The binder covers a helical surface of histone H1 from Actinomycetota, where acidic side chains and arginines surround a few small hydrophobic patches. It is a 124-residue nanobody, numbered sequentially rather than by an antibody scheme.

Target sequence, possibly one domain of the protein: MTGRADEIVERLSVISDEIADLAIDSIREALRSGATARPAAEKRLTQARRAVEKAVDLLRGVEDEAANNG

Starting binder: QVQLQESGGGLVQAGGSLRLSCAASEHPRSIKALGWFRQAPGKEREFVAAIRIRSGNTYYADSVKGRFTISRDNAKRTQYLQMSSLKPEDTAVYYCAAGGPYMFEFNPDEVAYWGQGTQVTVSS

The predicted pose of the binder on its target:
């Protein structure tokens, strides 16, 4: 994998962490408000986070195929 | 398959301290956070603390904030929960956990791996 692809994976991983931070904020606000159920916004944020993580996995899969010169 | 092994539980007087340890057999890339949950008799398992692997950010339940500190040793694949100013309400089985980036009260299903638990008993 080229250095550019590694940089893209790193940027996406940081974005995934930032989305996780938003989900954490939503959970903590719900707890402060006395809510007993998961916030609806957290479900959407989790979907977005998992989509970004899937993009990371796919990019790493391209690297794995390049390493597999069989 | 990740195996988590807790140690350090026991009996301690109120106001005392304990340090829990959790050793992991491996750290696959899918593990994004490490943490601790606890369950007192007759209650639901609740979140205690977590640490994000990439950022090092830590998160605590309000009931333990300022008294407990989570940390980890990358080289040993070990995480720690330093518990201070212990209260009788901290009495519980404490579970080591590893999984996704936010393992809180609402979403313990982000936990991919659980330890077997270690008993902490705080006498008044």
């Amino acid at each position: 994998m080229t250095g550019r692809a590694d940089e893209i994976v790193e940027r996406l991983s940081v974005i995934s962490d930032e989305i996780a931070d938003l989900a954490i904020d939503s959970i903590r606000e719900a707890l402060r408000s006395g809510a007993t159920a998961r916030p609806a916004a957290e479900k959407r944020l989790t979907q977005a986070r998992r989509a970004v993580e899937k993009a990371v996995d796919l990019l790493r899969g391209v690297e794995d195929e390049a390493a597999n010169n069989g | 398959q990740v195996q988590l092994q807790e140690s350090g539980g026991g009996l301690v007087q109120a106001g005392g301290s304990l340090r829990l340890s959790c050793a992991a057999s491996e750290h696959p890339r899918s593990i994004k956070a490490l943490g601790w949950f606890r369950q007192a008799p007759g209650k639901e398992r609740e979140f205690v603390a977590a640490i994000r692997i990439r950022s090092g950010n830590t998160y605590y339940a309000d009931s333990v904030k300022g008294r407990f500190t989570i940390s980890r040793d990358n080289a040993k694949r070990t995480q720690y929960l330093q518990m201070s100013s212990l209260k009788p309400e901290d009495t519980a089985v404490y579970y080591c956990a590893a999984g996704g980036p936010y393992m809180f009260e609402f979403n313990p299903d982000e936990v991919a791996y659980w330890g077997q638990g270690t008993q902490v008993t705080v006498s008044s």

At the start, the binder's CDR2 loop pairs R52 and R54 with target acids, CDR3 lays aromatic rings around target I24 and I27, and CDR1 puts R29 near the like-charged target R60. Each variant is built on the best design so far, the incumbent. All structures and effects come from comparing computer predictions, not from measurements.

## Variant 1

The edits are K32R in CDR1, R54Y and S55A in CDR2, and E105N in CDR3. Of the old residues, only R54 is well engaged, pairing with target E10 and D17. Together, the edits are predicted to favor binding, and all four are kept.

The pose shifts. R32 bridges target D17 and E53 and hydrogen-bonds to the S13 backbone, while Y54 covers target S13 and V14. Y54 and A55 both make backbone hydrogen bonds to target D17. This network around one aspartate probably helps, though no edit can be credited alone.

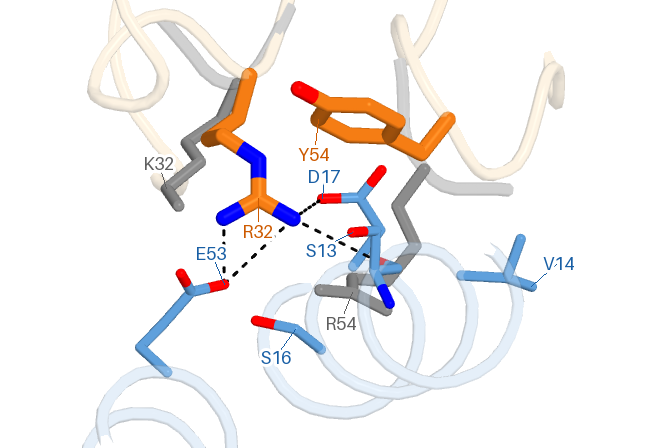
R54Y and K32R near target S13, D17 and E53, with the old binder laid onto the new pose (old side chains gray, new orange, target residues blue). The close-ups each come from a single predicted structure, whose polar contacts are dashed; the text follows the consensus of the predictions, so the two can differ.

## Variant 2

R29S and R32K replace the arginines that now both hold target S13 and E53, while N105S changes a residue grazing target I24 and R28. With these in place, the binder is expected to bind far worse.

The model cannot place it reliably. Losing both arginines may loosen CDR1's grip.

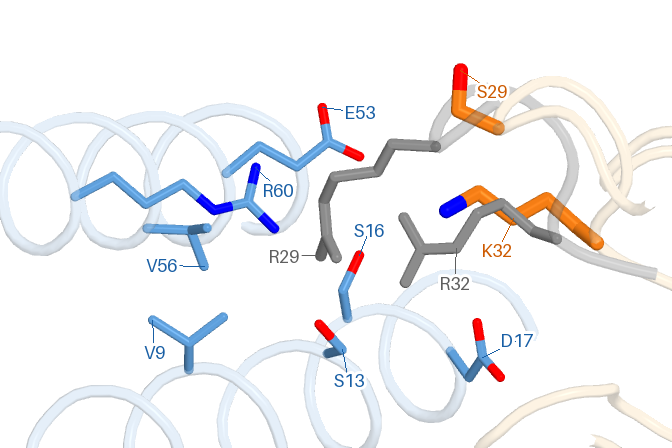
R32K and R29S beside target S13, D17 and E53.

## Variant 3

R32K alters the bridge across target S13, D17 and E53, and F106Y adds a hydroxyl to a CDR3 ring resting on target R28. The result is a weaker predicted binder than the incumbent.

K32 keeps only the salt bridge to target E53, and Y106 finds no lasting contact. Lysine's single amine probably cannot span several partners as arginine's broad guanidinium does, though either edit may contribute.

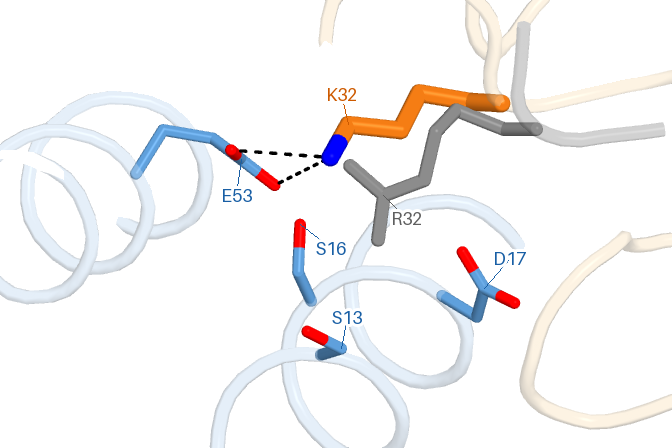
R32K among target S13, S16, D17 and E53.

## Variant 4

R52G removes the side chain paired with target D21, and P101E replaces a CDR3 proline lying against target R49. In this model, the pair appears to leave the binder much worse at binding.

No dependable pose emerges. Glycine gives up a salt bridge and loosens the backbone, while the glutamate may be repelled by target E53.

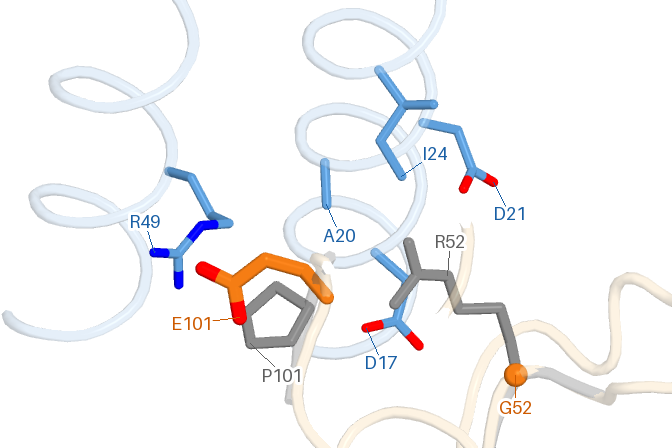
P101E and R52G near target D21 and R49, with the variant laid onto the earlier pose.

## Variant 5

This variant combines R29Y, Y54N, Y59P and P101D. Beforehand, R29 pairs with target E53, Y54 covers target V14, P101 meets target R49, and Y59 has no regular partner. On this prediction, binding would be far weaker.

The binder's placement is uncertain, so contacts offer no explanation. A lost ring at 54 or a backbone distorted by P59 could each matter.

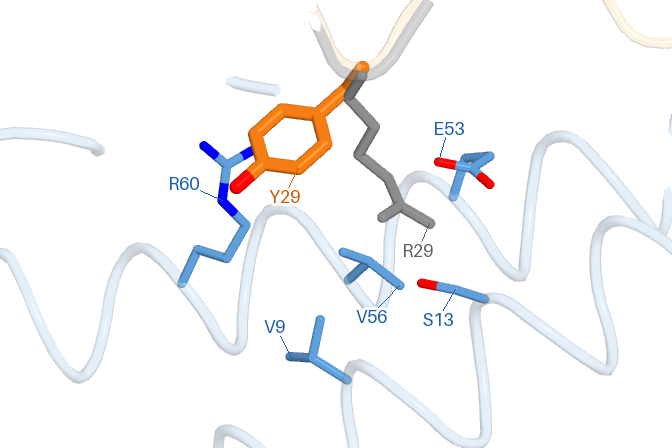
R29Y near target S13, E53 and R60, with the variant laid onto the earlier pose.

## Variant 6

A55S and N57S change CDR2 residues that hydrogen-bond to target D17 and D21, respectively. Placed in the incumbent, they leave predicted binding about where it was, and neither is kept.

Both bonds survive. Serine seems small enough for position 55, where the backbone does the bonding, and polar enough to replace asparagine at 57.

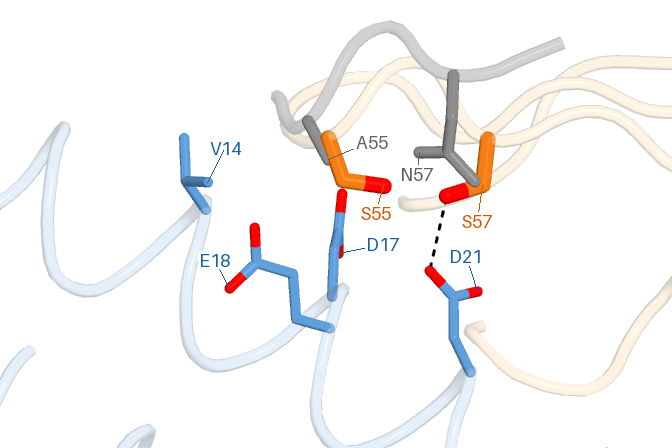
A55S and N57S beside target D17 and D21.

## Variant 7

Y54I and A55L alter the pair holding target D17. P101T and F104L change residues touching target R49 and R28, respectively. The set is predicted to strongly disfavor binding.

The model settles on no clear arrangement. Branched side chains at 54 and 55 may hinder the backbone's close approach to target D17.

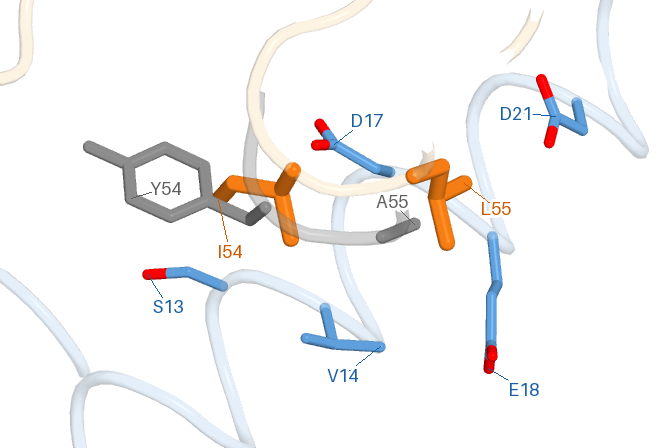
Y54I and A55L near target S13, V14 and D17.

## Variant 8

R32L replaces the link between target D17 and E53, and R52K changes the partner of target D21. With both in place, the modelled binder plausibly binds far worse.

There is no trustworthy pose to inspect, but leucine cannot form salt bridges, making it a likely mismatch between two acids.

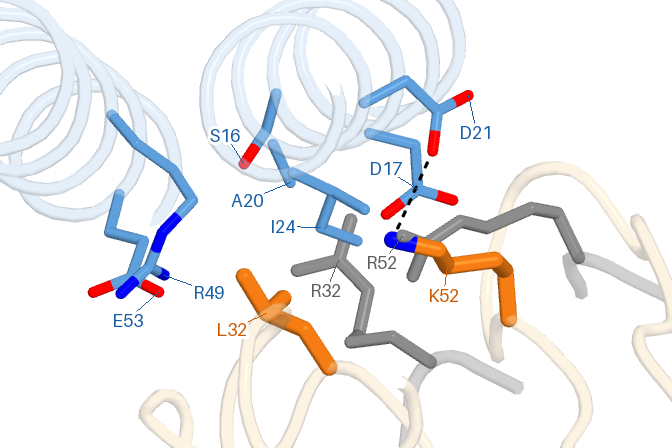
R32L and R52K near target D17, D21 and E53.

## Variant 9

R29S and R32K again replace the arginines on target S13 and E53, now with I53W and A55S. I53 only brushes target D17, while A55 bonds to it. This binder is predicted to be weaker than the incumbent.

S29 merely skims target R60, and K32 retains only target E53, suggesting a weakened CDR1. W53 adds little. Binder Y59 gains a hydrogen bond to target D21, but why the loss is milder than in variant 2 is unclear.

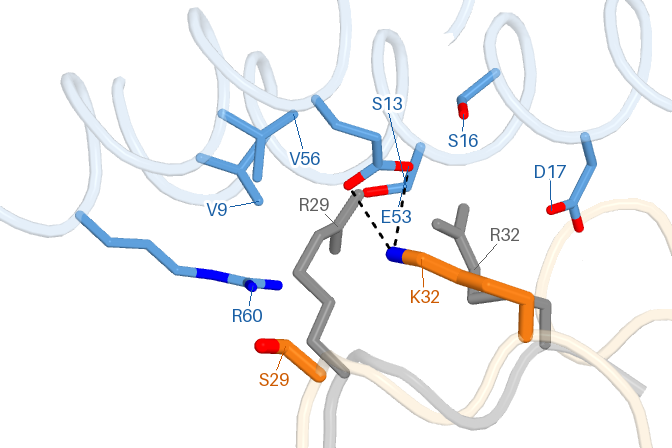
R29S and R32K near target S13, E53 and R60.

## Variant 10

R32P and Y54P put prolines at two positions that engage target S13 and D17. In the model, they leave the binder far worse at binding.

No convincing complex forms. Proline has neither a charge nor a backbone NH to offer target D17, and may also bend both loops.

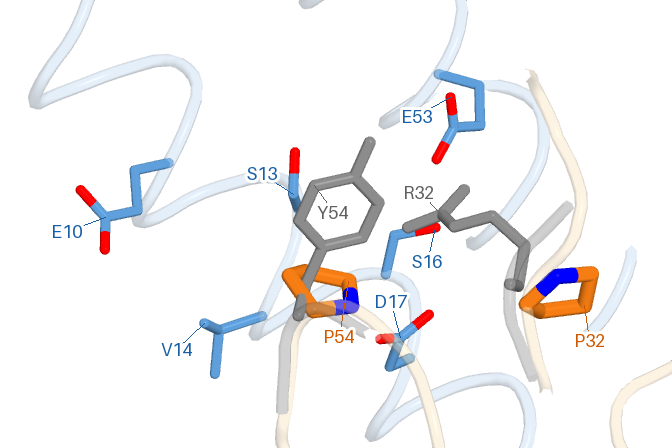
R32P and Y54P near target S13, D17 and E53, with the variant laid onto the earlier pose.

## Variant 11

R29S shortens the side chain reaching target S13, E53 and V56. N105E restores the original glutamate where asparagine grazes target I24 and R28. The prediction is for much weaker binding.

S29 loses all three partners, and E105 has no stable contact. Since R32 remains, position 29 seems to matter in its own right, although the added negative charge could also hurt.

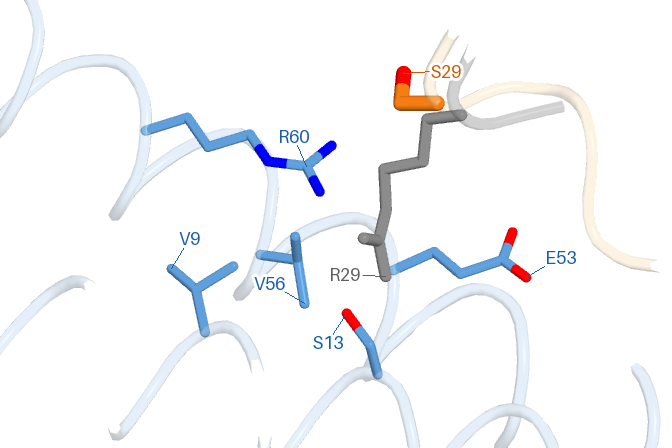
R29S beside target S13, E53, V56 and R60.

## Variant 12

R29K changes that same arginine, N57S alters a hydrogen-bond partner of target D21, and Y59N replaces an unengaged ring. In the incumbent, these edits shift predicted binding sharply for the worse.

K29 pairs with target D57 instead of E53, and S57 hardly reaches target D21. N57S is tolerated in variant 6, so suspicion falls more on the redirected lysine or the missing tyrosine.

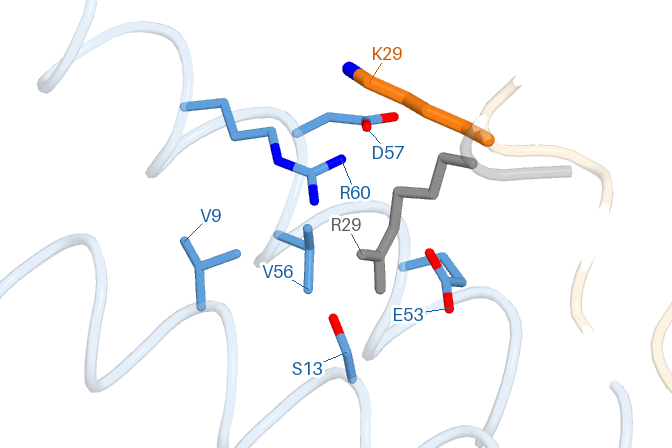
R29K near target E53, D57 and R60.

## Variant 13

R29Y, N57S and P101F come together. R29 holds target S13, E53 and V56, N57 bonds to target D21, and P101 touches only target R49. The combination is predicted to favor binding and becomes the incumbent.

Y29 hydrogen-bonds to target S13 and E53 and lies against V56 and R60. F101 spreads across target S16, A20, R49 and E53, while S57 and Y59 both bond to target D21. The new rings probably fill the surface better, and tyrosine brings no positive charge near target R60. Their separate contributions are unknown, but R29Y alone seems unlikely to explain variant 5.

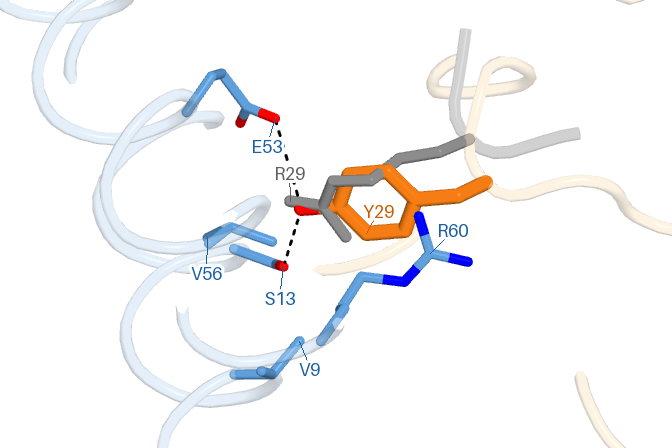
R29Y among target S13, E53, V56 and R60.

## Variant 14

The edits are Y54M, Y59H, F101R and F104Y. Y54 covers target S13 and V14, F101 occupies the patch by target R49, and Y59 and F104 both touch target I24. With these changes, the binder is expected to bind far worse.

R101 pairs with target E53 but sits near the positive target R49. H59 keeps only its bond to target D21, and binder Y29 loses target S13 and V56. M54 and Y104 still make contact, so repulsion and a disturbed CDR1 are plausible causes.

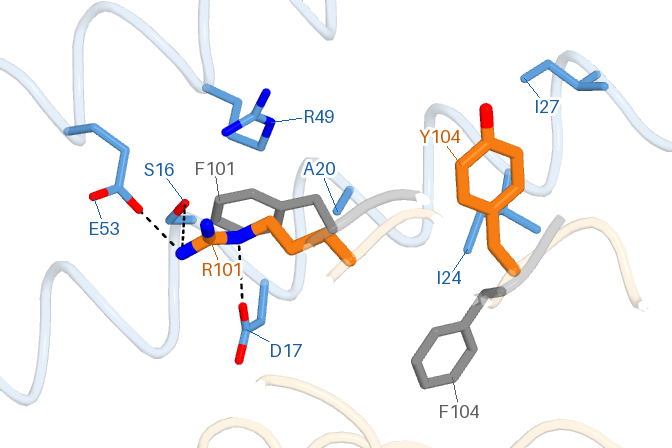
F101R and F104Y near target I24, I27, R49 and E53.

## Variant 15

R32S shortens the bridge between target D17 and E53, while A55Y enlarges a residue tucked against that aspartate. The predicted binder is far weaker than the incumbent.

Its position is unresolved. Serine cannot replace the salt bridges, and tyrosine may crowd the helix.

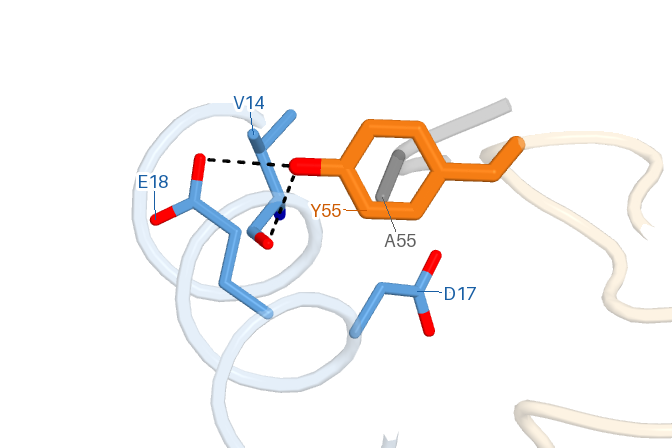
A55Y beside target V14, D17 and E18.

## Variant 16

Y29S, Y54S and F101P remove the rings covering target V56, V14 and A20, respectively, and A55S changes a neighbor of target D17. In this model, the binder appears much worse at binding.

It finds no reliable position. Serine at 55 is tolerated in variant 6, so lost aromatic surface is the likelier reason.

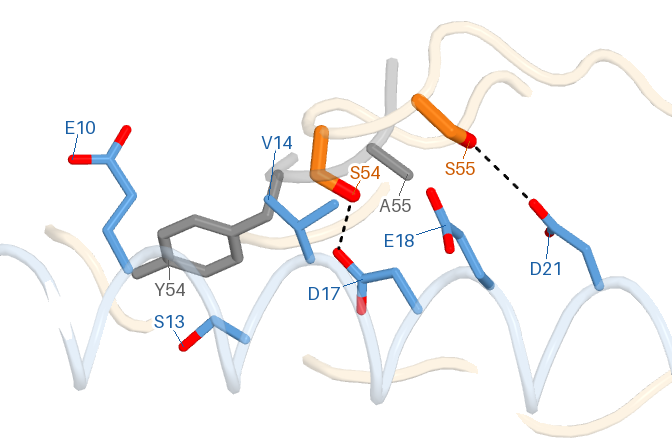
Y54S and A55S near target S13, V14 and D17.

## Variant 17

Y59D replaces a ring touching target D21, I24 and R28, and F106Y extends one that just brushes target R28. On this prediction, binding would be stronger, and both edits are carried forward.

D59 forms a salt bridge with target R28, and Y106 hydrogen-bonds to the same arginine, apparently outweighing lost contact with target I24. Y106 has no such partner in variant 3, so its usefulness may depend on its surroundings, perhaps on D59 positioning the arginine.

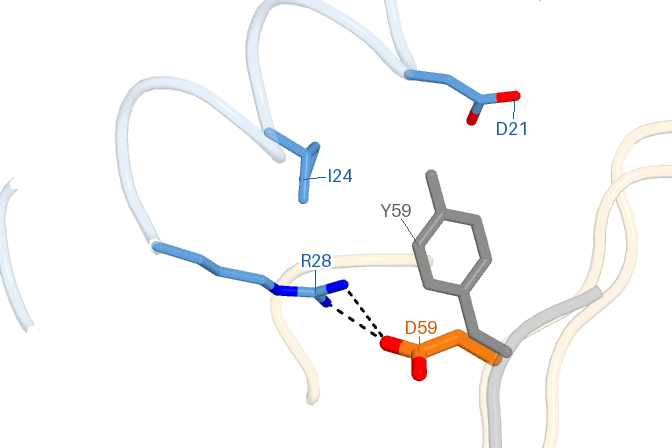
Y59D beside target D21, I24 and R28.

## Variant 18

Y54S removes the ring over target E10, S13 and V14, and S57I removes the hydroxyl bonded to target D21. Added to the incumbent, they shift computed binding steeply downward.

The model gives no firm pose. CDR2 probably loses surface contact while pressing a nonpolar side chain toward an acid.

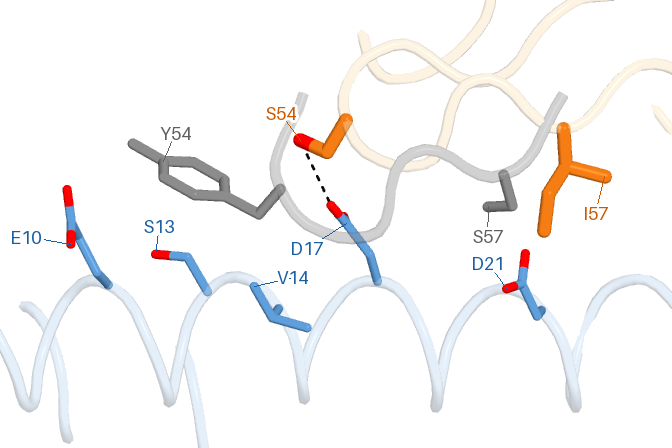
Y54S and S57I near target S13, V14 and D21.

## Variant 19

A55M enlarges the residue against target D17, F101E puts an acid in place of the ring between target A20 and E53, and Y102L replaces a hydrogen-bond partner of target R49. These edits are predicted to disfavor binding heavily.

M55 reaches target E18 and D21, but binder Y54 loses its backbone bond to target D17. E101 has no lasting partner and L102 scarcely meets target R49, so CDR3 probably gives up much of its hold.

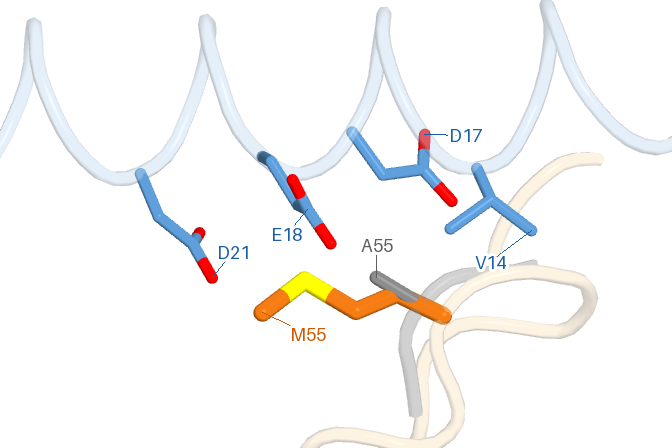
A55M among target V14, D17, E18 and D21.

## What this target wants

The overall best is variant 17, predicted to bind far better than the start. It carries R29Y, K32R, R54Y, S55A, N57S, Y59D, P101F, E105N and F106Y.

Final binder: QVQLQESGGGLVQAGGSLRLSCAASEHPYSIRALGWFRQAPGKEREFVAAIRIYAGSTDYADSVKGRFTISRDNAKRTQYLQMSSLKPEDTAVYYCAAGGFYMFNYNPDEVAYWGQGTQVTVSS

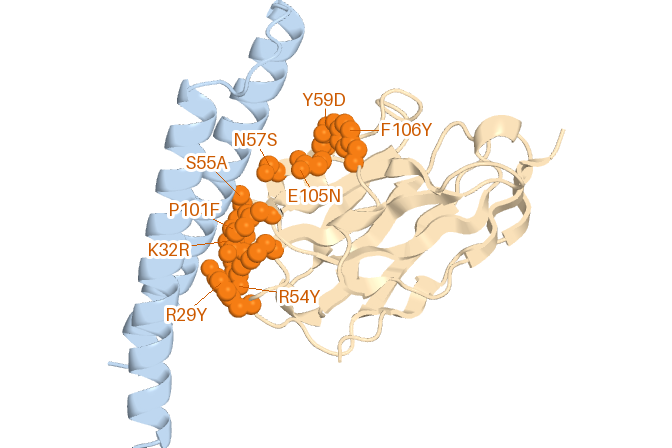
The final complex, with the target pale blue, the binder pale orange and side chains that differ from the start as orange spheres.

Because the edits come in groups, preferences at single positions are inferences. At the acidic center, the predictions favor binder arginines: R32 for target D17 and E53, and R52 for target D21. The binder's backbone at 54 and 55 also holds target D17, with a small alanine or serine fitting at 55. A small polar residue at 57 suits target D21.

Around that center they favor aromatic rings, with Y29 over target S13 and V56, Y54 over target V14, and F101 between target A20 and R49. The target's arginines take polar partners: binder Y102 for R49, and binder D59 with Y106 for R28.

The predictions argue against lysine or serine at 29, any tested replacement for R32, and prolines or lost rings at the main contacts. Charge needs careful placement too. An acid fits at binder position 59, but every variant with a charged residue at 101, where the target's opposite charges R49 and E53 sit together, is predicted to bind far worse.